# Tracing an antibody interface on the thioesterase PaaI

The target is PaaI, a bacterial acyl-coenzyme A thioesterase. The binder is an antibody Fv with a heavy chain (HC) and a light chain (LC).

Target sequence: MEMEAQDPAQRLAERCVAAMLERDPASSGLGMRLLRVAPGEAELSMRIVPHMLNGHQNCHGGFIFTLADSAFACACNSFDRLTVGQSCTIHYIRPVTAGTVLTARARRLAEAGRSGIYDVLVLDEQEQVVATFRGQSRTVGGSMLGGE

Starting design: VH: DVQLQESGPSLVKPSQTLSLTCSVTGDSITSGVWSWIRKFPGNRLEYMGYVLYSGSALYNPSLKSRISITRDTSKNQYYLDLNSVTTEDTATYYCANLDLEYWGQGTLVTVSA VL: DIVLTQSPATLSVTPGNSVSLSCRASQSIGENLHWYQQKSHESPRLLIKYATELVSGIPSRFSGSGSGTDFTLSINSVETEDFGMYFCQQYQIISATFGGGTKLEIK

Computed backbone of the complex, before any changes:
């Protein structure tokens, strides 16, 4: 029997990411869906649709970047501290076409003070790597939920 | 073939907890992300929330103080609990997958004194 | 939040005629707009996904068009089994939003 999660850090991550995504018209306009969240981790999906294609009928790298960046943002903001991306590096591994559903999986690799390093893998439906992404984050403020 | 079926009481009194079960057949509940939706009288649809791969749930902000979605992987079922109901919660309740392609048949729950 | 506005609220049609149903989004959603049919005492049935993709098993008299903020569901030569409610839907990341619906009824 699976019980309701009681871990305060997990519940906090869920609340923070839900609050952040509640008013995210960019991600909603691209059809992203949240599949998983945990402290320092997030998983989002996005289906590639025709307006995302370049002239070679492959998904434009900017949309792949946006998906990875959104997963990165969710992961780094899962701690109830306002956190922004400072720099990001992406490597594009495989092309994808319309109809493909991509999944971005973000996880924290390292943290020191207000700085964090996160990896995101962007995967296709066969779990083949479409892109790798590394983001450097910076915590710039306090509670995003407003405390109590 | 994935099939979903709602079950639970058809009548609930105000201030009580509405509790529903969705039974999933044709696939493992841990292989998907599963939703609850309701349709009010007057044909308005409201997405209530969903259970993630981990078994944790996310909720429509309008409901999050009253709603709980949980699952039991040994029974291949997931559940809706809606606390402190009022007559405004009278609706047909549906379970569905995340992409809203597969829906249960729906169960009408009436909240009245 | 993104609001979906459907019009008209009710559309009366004689079988054999063609109709168009409108859905407008409060901001651009690209092609991420989906159409459902719901007949009395049935669950919603997905007709069109991503604005234009006809779902397997749905009759070819149904079609979808539009992008951005303005979307149309068209039914060529309406049949008696087509009467019922029609909803548009789009995803928010942690939720979904439905339009208010259009009732298609016999004239």
């Amino acid at each position: 029997m699976e019980m309701e999660a009681q871990d305060p850090a997990q519940r906090l991550a869920e609340r923070c990411v839900a609050a952040m995504l509640e008013r995210d018209p960019a991600s909603s306009g691209l059809g992203m869906r949240l599949l998983r969240v945990a402290p320092g981790e997030a998983e989002l999906s996005m289906r590639i649709v025709p307006h995302m294609l370049n002239g070679h009928q492959n998904c434009h790298g900017g949309f792949i970047f946006t998906l990875a960046d959104s997963a990165f943002a969710c992961a780094c903001n899962s701690f109830d501290r306002l956190t922004v991306g400072q720099s990001c590096t992406i490597h594009y591994i495989r092309p994808v076409t319309a109809g493909t559903v991509l999944t971005a999986r973000a996880r924290r690799l390292a943290e020191a003070g207000r700085s964090g390093i996160y990896d995101v893998l962007v995967l296709d439906e066969q779990e083949q790597v479409v892109a790798t992404f590394r983001g450097q984050s910076r915590t710039v403020g306090g509670s995003m939920l407003g405390g109590e | 073939d994935v099939q979903l079926q709602e079950s639970g009481p058809s009548l609930v009194k105000p201030s009580q907890t509405l509790s529903l079960t969705c039974s999933v057949t044709g696939d493992s509940i841990t292989s998907g992300v599963w939703s609850w939706i309701r349709k009010f009288p007057g044909n308005r649809l409201e997405y209530m929330g969903y259970v993630l791969y981990s078994g944790s749930a996310l909720y429509n902000p309008s409901l999050k103080s009253r709603i709980s979605i949980t699952r039991d992987t040994s029974k291949n079922q997931y559940y809706l609990d809606l606390n402190s109901v009022t007559t405004e919660d009278t609706a047909t309740y549906y379970c569905a997958n995340l992409d809203l392609e597969y829906w249960g048949q729906g169960t009408l729950v009436t909240v009245s004194a | 939040d993104i609001v979906l506005t459907q019009s008209p609220a009710t559309l009366s049609v004689t079988p054999g005629n063609s109709v168009s149903l409108s859905c407008r989004a409060s901001q651009s959603i690209g092609e991420n707009l989906h159409w459902y049919q719901q007949k009395s005492h049935e669950s919603p049935r997905l007709l069109i996904k991503y604005a234009t993709e006809l779902v397997s098993g749905i009759p070819s008299r149904f079609s979808g068009s539009g992008s951005g903020t303005d979307f149309t569901l068209s039914i060529n030569s309406v049949e008696t089994e087509d009467f019922g409610m029609y909803f548009c839907q789009q995803y928010q990341i942690i939720s979904a939003t439905f339009g208010g619906g259009t009732k298609l009824e016999i004239k």

The site centres on a strand running through Arg33, Leu34 and Leu35. Around it lie a helical stretch from Glu14 to Gly29 and a patch formed by Arg47, Val49 and His51. Numbering is sequential along each chain rather than by an antibody scheme, and residues without an HC or LC label belong to the target.

All structures here are models, and every effect on binding comes from a computed interface score, not an experiment. Each step is compared with the current lead, initially the starting design.

## 1. LC E31D

The substitution LC E31D gives a predicted loss. In CDR-L1, LC Glu31 lies against His51 and hydrogen-bonds to it. Aspartate keeps the charge but is one carbon shorter, so it may fall short of the histidine. The variant cannot be placed reliably, leaving that idea untested.

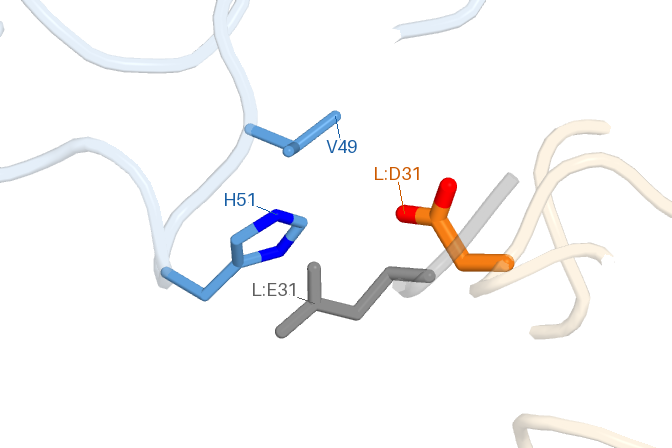
LC E31D is shown near Val49 and His51, with the old side chain gray, the new one orange and target residues blue. Each close-up shows one of several predicted models, with close polar atoms joined by dashes; some don't hold up in repeat predictions, and the text doesn't count them.

## 2. HC Y50S

With HC Y50S, the design is expected to be a weaker binder. HC Tyr50, in CDR-H2, hydrogen-bonds to the Leu34 backbone. Serine also has a hydroxyl, but probably cannot reach as far without the ring. Its modelled position is too uncertain to tell.

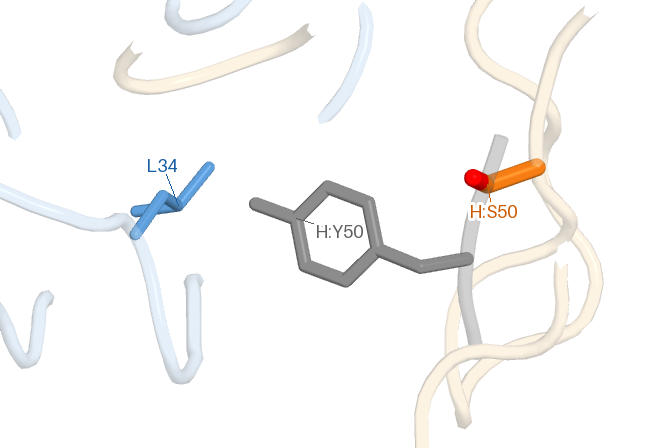
HC Y50S is shown beside Leu34.

## 3. HC Y50W and LC I93F

Combining HC Y50W with LC I93F is far inferior by the score. Tryptophan lacks the tyrosine hydroxyl, while phenylalanine may crowd the spot where LC Ile93 of CDR-L3 nestles among Leu21, Ser27, Met32, Arg33 and Leu34. No dependable complex emerges, and either substitution could be responsible.

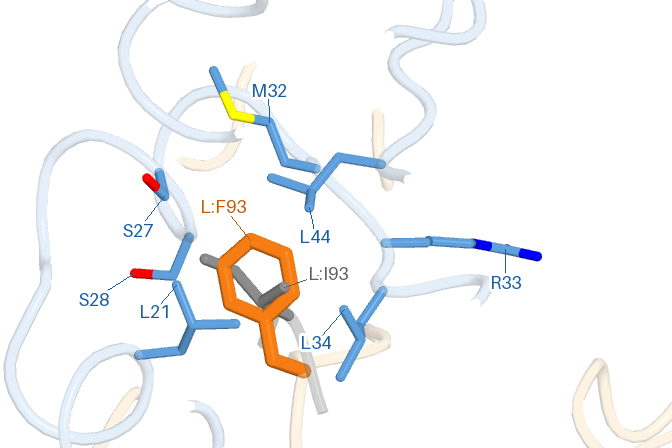
LC I93F is shown with nearby Leu21, Ser27, Met32, Arg33 and Leu34.

## 4. HC V33A and HC L52I

A large predicted loss follows HC V33A with HC L52I. In the current lead, HC Leu52 rests on Leu35, which HC Val33 only grazes. Shrinking one side chain and moving the branch point of the other could spoil this hydrophobic fit, but the binding mode is unresolved and their effects cannot be separated.

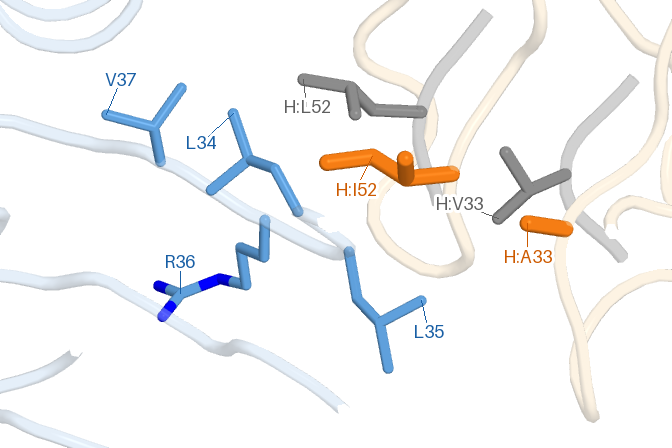
HC V33A and HC L52I are shown along the strand from Leu34 to Val37.

## 5. HC G55E

HC G55E is expected to make a much weaker binder. HC Gly55 sits in CDR-H2, just brushing Glu2. A new carboxylate might repel that acid, or the loop may need glycine's backbone freedom. Without a trustworthy model of the complex, both remain possible.

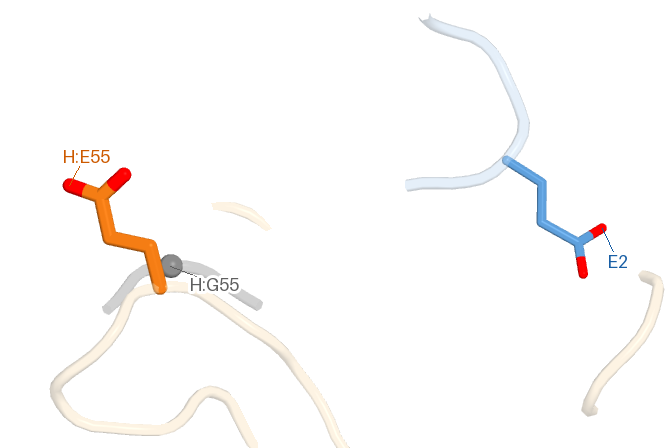
HC G55E is shown near Glu2.

## 6. HC L52P

HC L52P is far inferior by the score, and the variant finds no convincing placement. Proline removes the leucine side chain that covers Leu35. It also restricts the backbone and lacks an amide hydrogen, so it may distort CDR-H2.

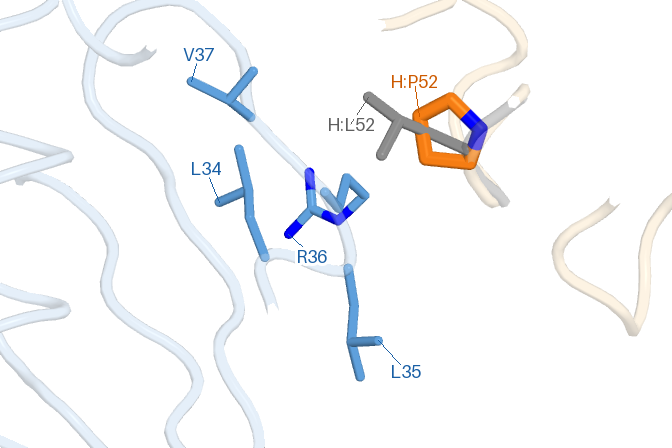
HC L52P is shown with Leu34, Leu35, Arg36 and Val37.

## 7. LC I93P

LC I93P brings a large predicted gain and becomes the current lead. Like the isoleucine, LC Pro93 touches Leu21 and Ser27 and forms a main-chain hydrogen bond with Leu34. It adds Ser28, but gives up packing against Met32, Arg33 and Leu34, along with a hydrogen bond to Arg33.

Elsewhere, LC Ile2 meets Ser28, and LC Gln27 and LC Glu31 bond to the backbones of Pro25 and His51 respectively. LC Asn32 loses its bond to Gly29. The proline ring may hold CDR-L3 in a shape that seats the light chain better.

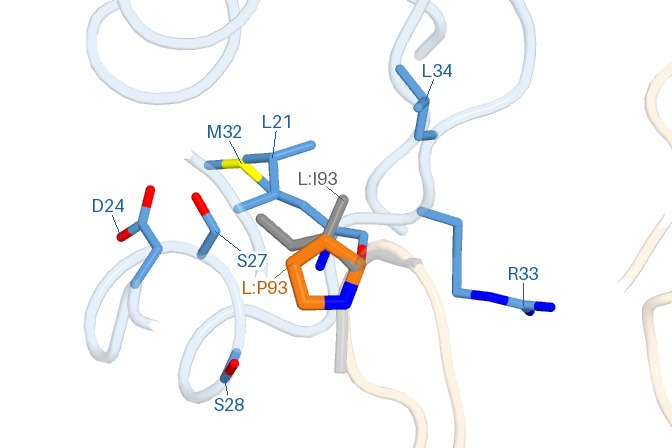
LC I93P is shown among Leu21, Ser27, Ser28, Met32, Arg33 and Leu34.

## 8. LC P93V

With LC P93V, the design is expected to be a weaker binder, so proline stays. Valine keeps the proline's contacts and regains packing against Met32, Arg33 and Leu34. Touching more of the target therefore does not account for the outcome, which suggests that backbone constraint matters more here.

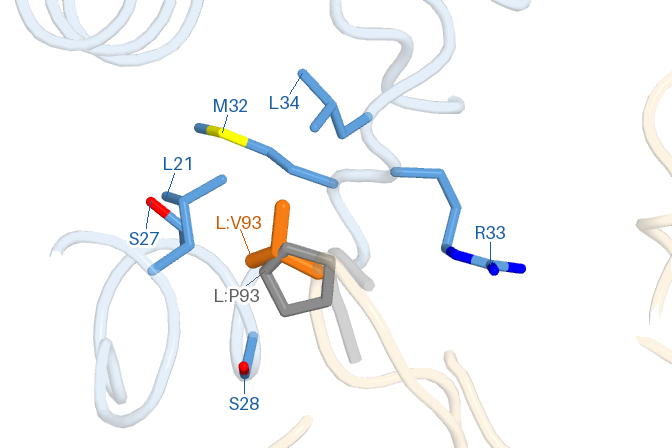
LC P93V is shown with Leu21, Ser27, Ser28 and Met32 through Leu34.

## 9. HC L98F

HC L98F is superior by the score and is carried forward. In CDR-H3, both residues lie against Arg33 and hydrogen-bond to it through their backbone, but phenylalanine also reaches Leu35. Its broad ring plausibly covers the strand better. Meanwhile, packing is lost between HC Ser56 and Glu14 and between LC Glu31 and His51.

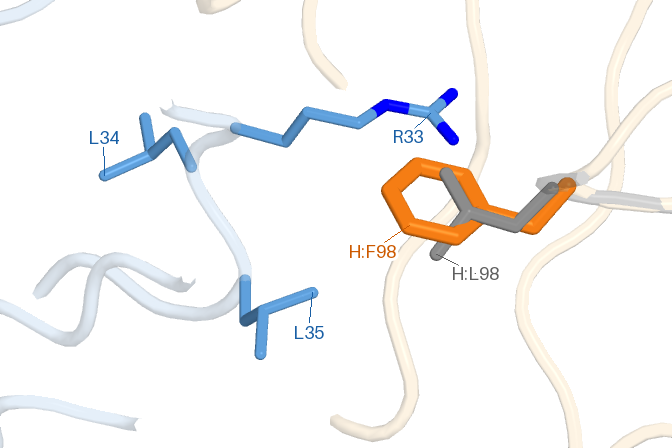
HC L98F is shown beside Arg33, Leu34 and Leu35.

## 10. HC L52F and HC G55A

Together, HC L52F and HC G55A yield a predicted loss. HC Phe52 keeps the Leu35 contact and extends to Arg36, while HC position 55 makes no lasting contact as either glycine or alanine. These contacts do not explain the decline, which could come from the bulkier ring, the missing glycine or both.

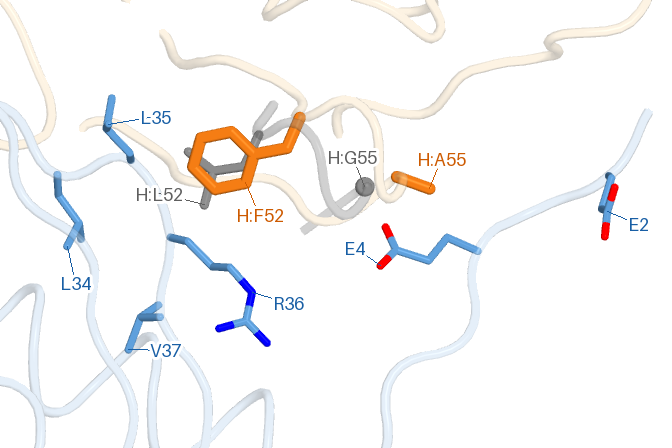
HC L52F and HC G55A are shown with Glu2, Glu4, Leu35 and Arg36.

## 11. LC Y50E

The design carrying LC Y50E is expected to be a much weaker binder. LC Tyr50, in CDR-L2, lies against Arg47; glutamate keeps that contact and adds a salt bridge. An exposed ion pair may be poor compensation for an aromatic face, especially as LC Glu53 already pairs with this arginine in the starting design.

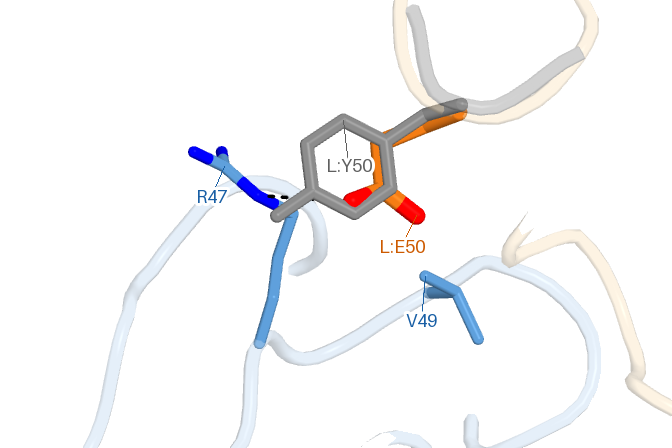
LC Y50E is shown next to Arg47 and Val49.

## 12. HC G32R and LC G30N

HC G32R with LC G30N produces a predicted gain, and both join the current lead. HC position 32 has no persistent target contact before or after. LC Asn30 settles against His51, which the glycine only skimmed. LC Glu31 also regains its His51 packing, and LC Asn32 its bond to the Gly29 backbone. A snugger CDR-L1 is a plausible cause, but neither substitution is tested alone.

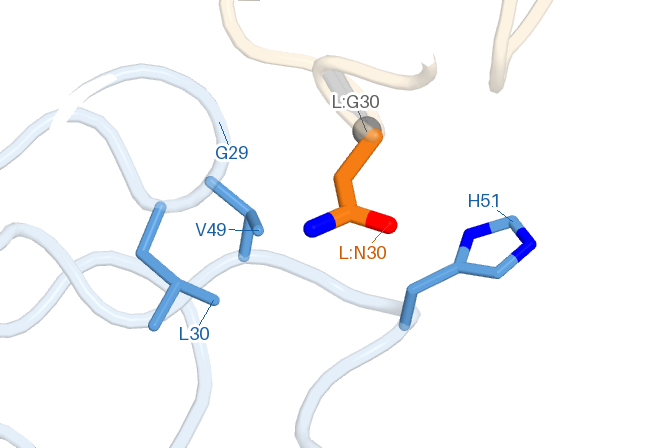
LC G30N is shown with Gly29, Leu30, Val49 and His51.

## 13. HC L58I

HC L58I is about level by the score and is not kept. Either isomer gives CDR-H2 a hydrophobic contact with Leu34, suggesting some tolerance of shape. A new hydrogen bond from LC Gln92 to Ser28 brings no clear advantage.

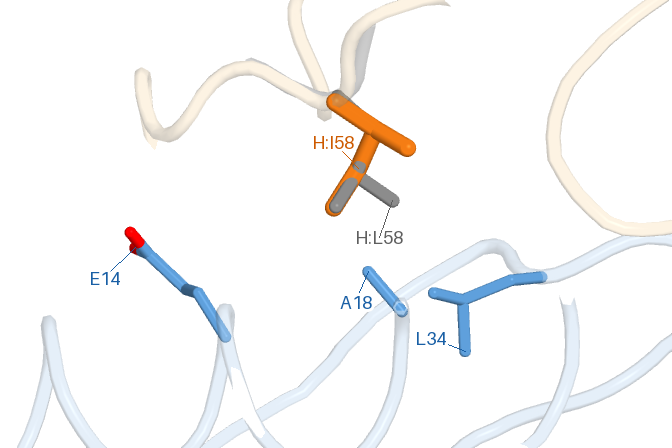
HC L58I is shown near Glu14, Ala18 and Leu34.

## 14. LC E31V

LC E31V is inferior by the score. The glutamate spans Val49, Pro50 and His51 and bonds to the His51 backbone, whereas valine reaches only Val49. Other contacts vanish too: LC Asn30 with His51, LC Asn32 with Gly29, and LC Tyr50 with Val49. Taken with step 1, this suggests that the position needs length as well as polarity.

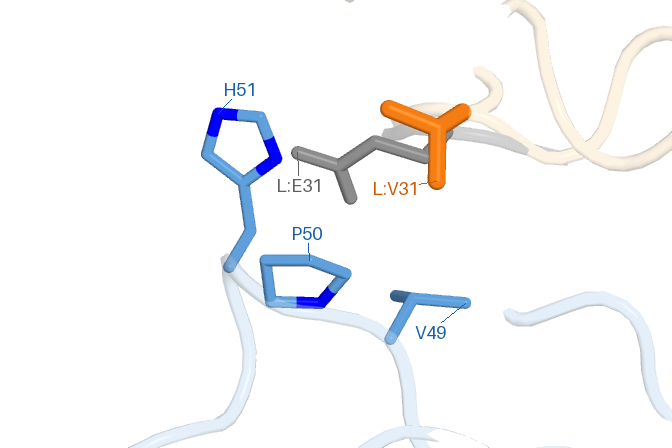
LC E31V is shown beside Val49, Pro50 and His51.

## The final design

The best design comes from step 12 and carries LC I93P, HC L98F, HC G32R and LC G30N. It is expected to be a much stronger binder than the starting design, and its interface is modelled with confidence.

Final sequence: VH: DVQLQESGPSLVKPSQTLSLTCSVTGDSITSRVWSWIRKFPGNRLEYMGYVLYSGSALYNPSLKSRISITRDTSKNQYYLDLNSVTTEDTATYYCANFDLEYWGQGTLVTVSA VL: DIVLTQSPATLSVTPGNSVSLSCRASQSINENLHWYQQKSHESPRLLIKYATELVSGIPSRFSGSGSGTDFTLSINSVETEDFGMYFCQQYQPISATFGGGTKLEIK

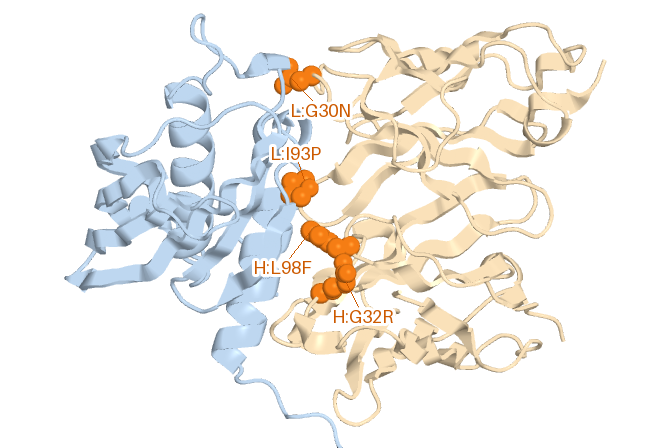
The final complex is shown with the target pale blue, the binder pale orange and the side chains that differ from the start as orange spheres.

## What this target wants

Along the central strand, the predictions favor hydrophobic cover combined with backbone hydrogen bonds. HC Tyr50 and LC Pro93 bond to the Leu34 main chain, with proline preferred over isoleucine or valine. LC Ile94 and either leucine or isoleucine at HC 58 cover the Leu34 side chain. HC Leu52 and the aromatic HC Phe98 cover Leu35, while Arg33 meets HC Phe98, LC Tyr91 and the charge of HC Asp99.

At the neighboring patch, the models favor aromatic LC Tyr50 against Arg47 and long, polar LC Glu31 at His51. LC Asn30 fits alongside, though its benefit is seen only together with HC Arg32.

The predictions argue against shortening HC Tyr50 or LC Glu31, and against glutamate at HC 55 or LC 50. Every design that replaces HC Leu52 or HC Gly55 also fares worse, although some carry a second substitution. An added contact or salt bridge does not by itself ensure a predicted gain.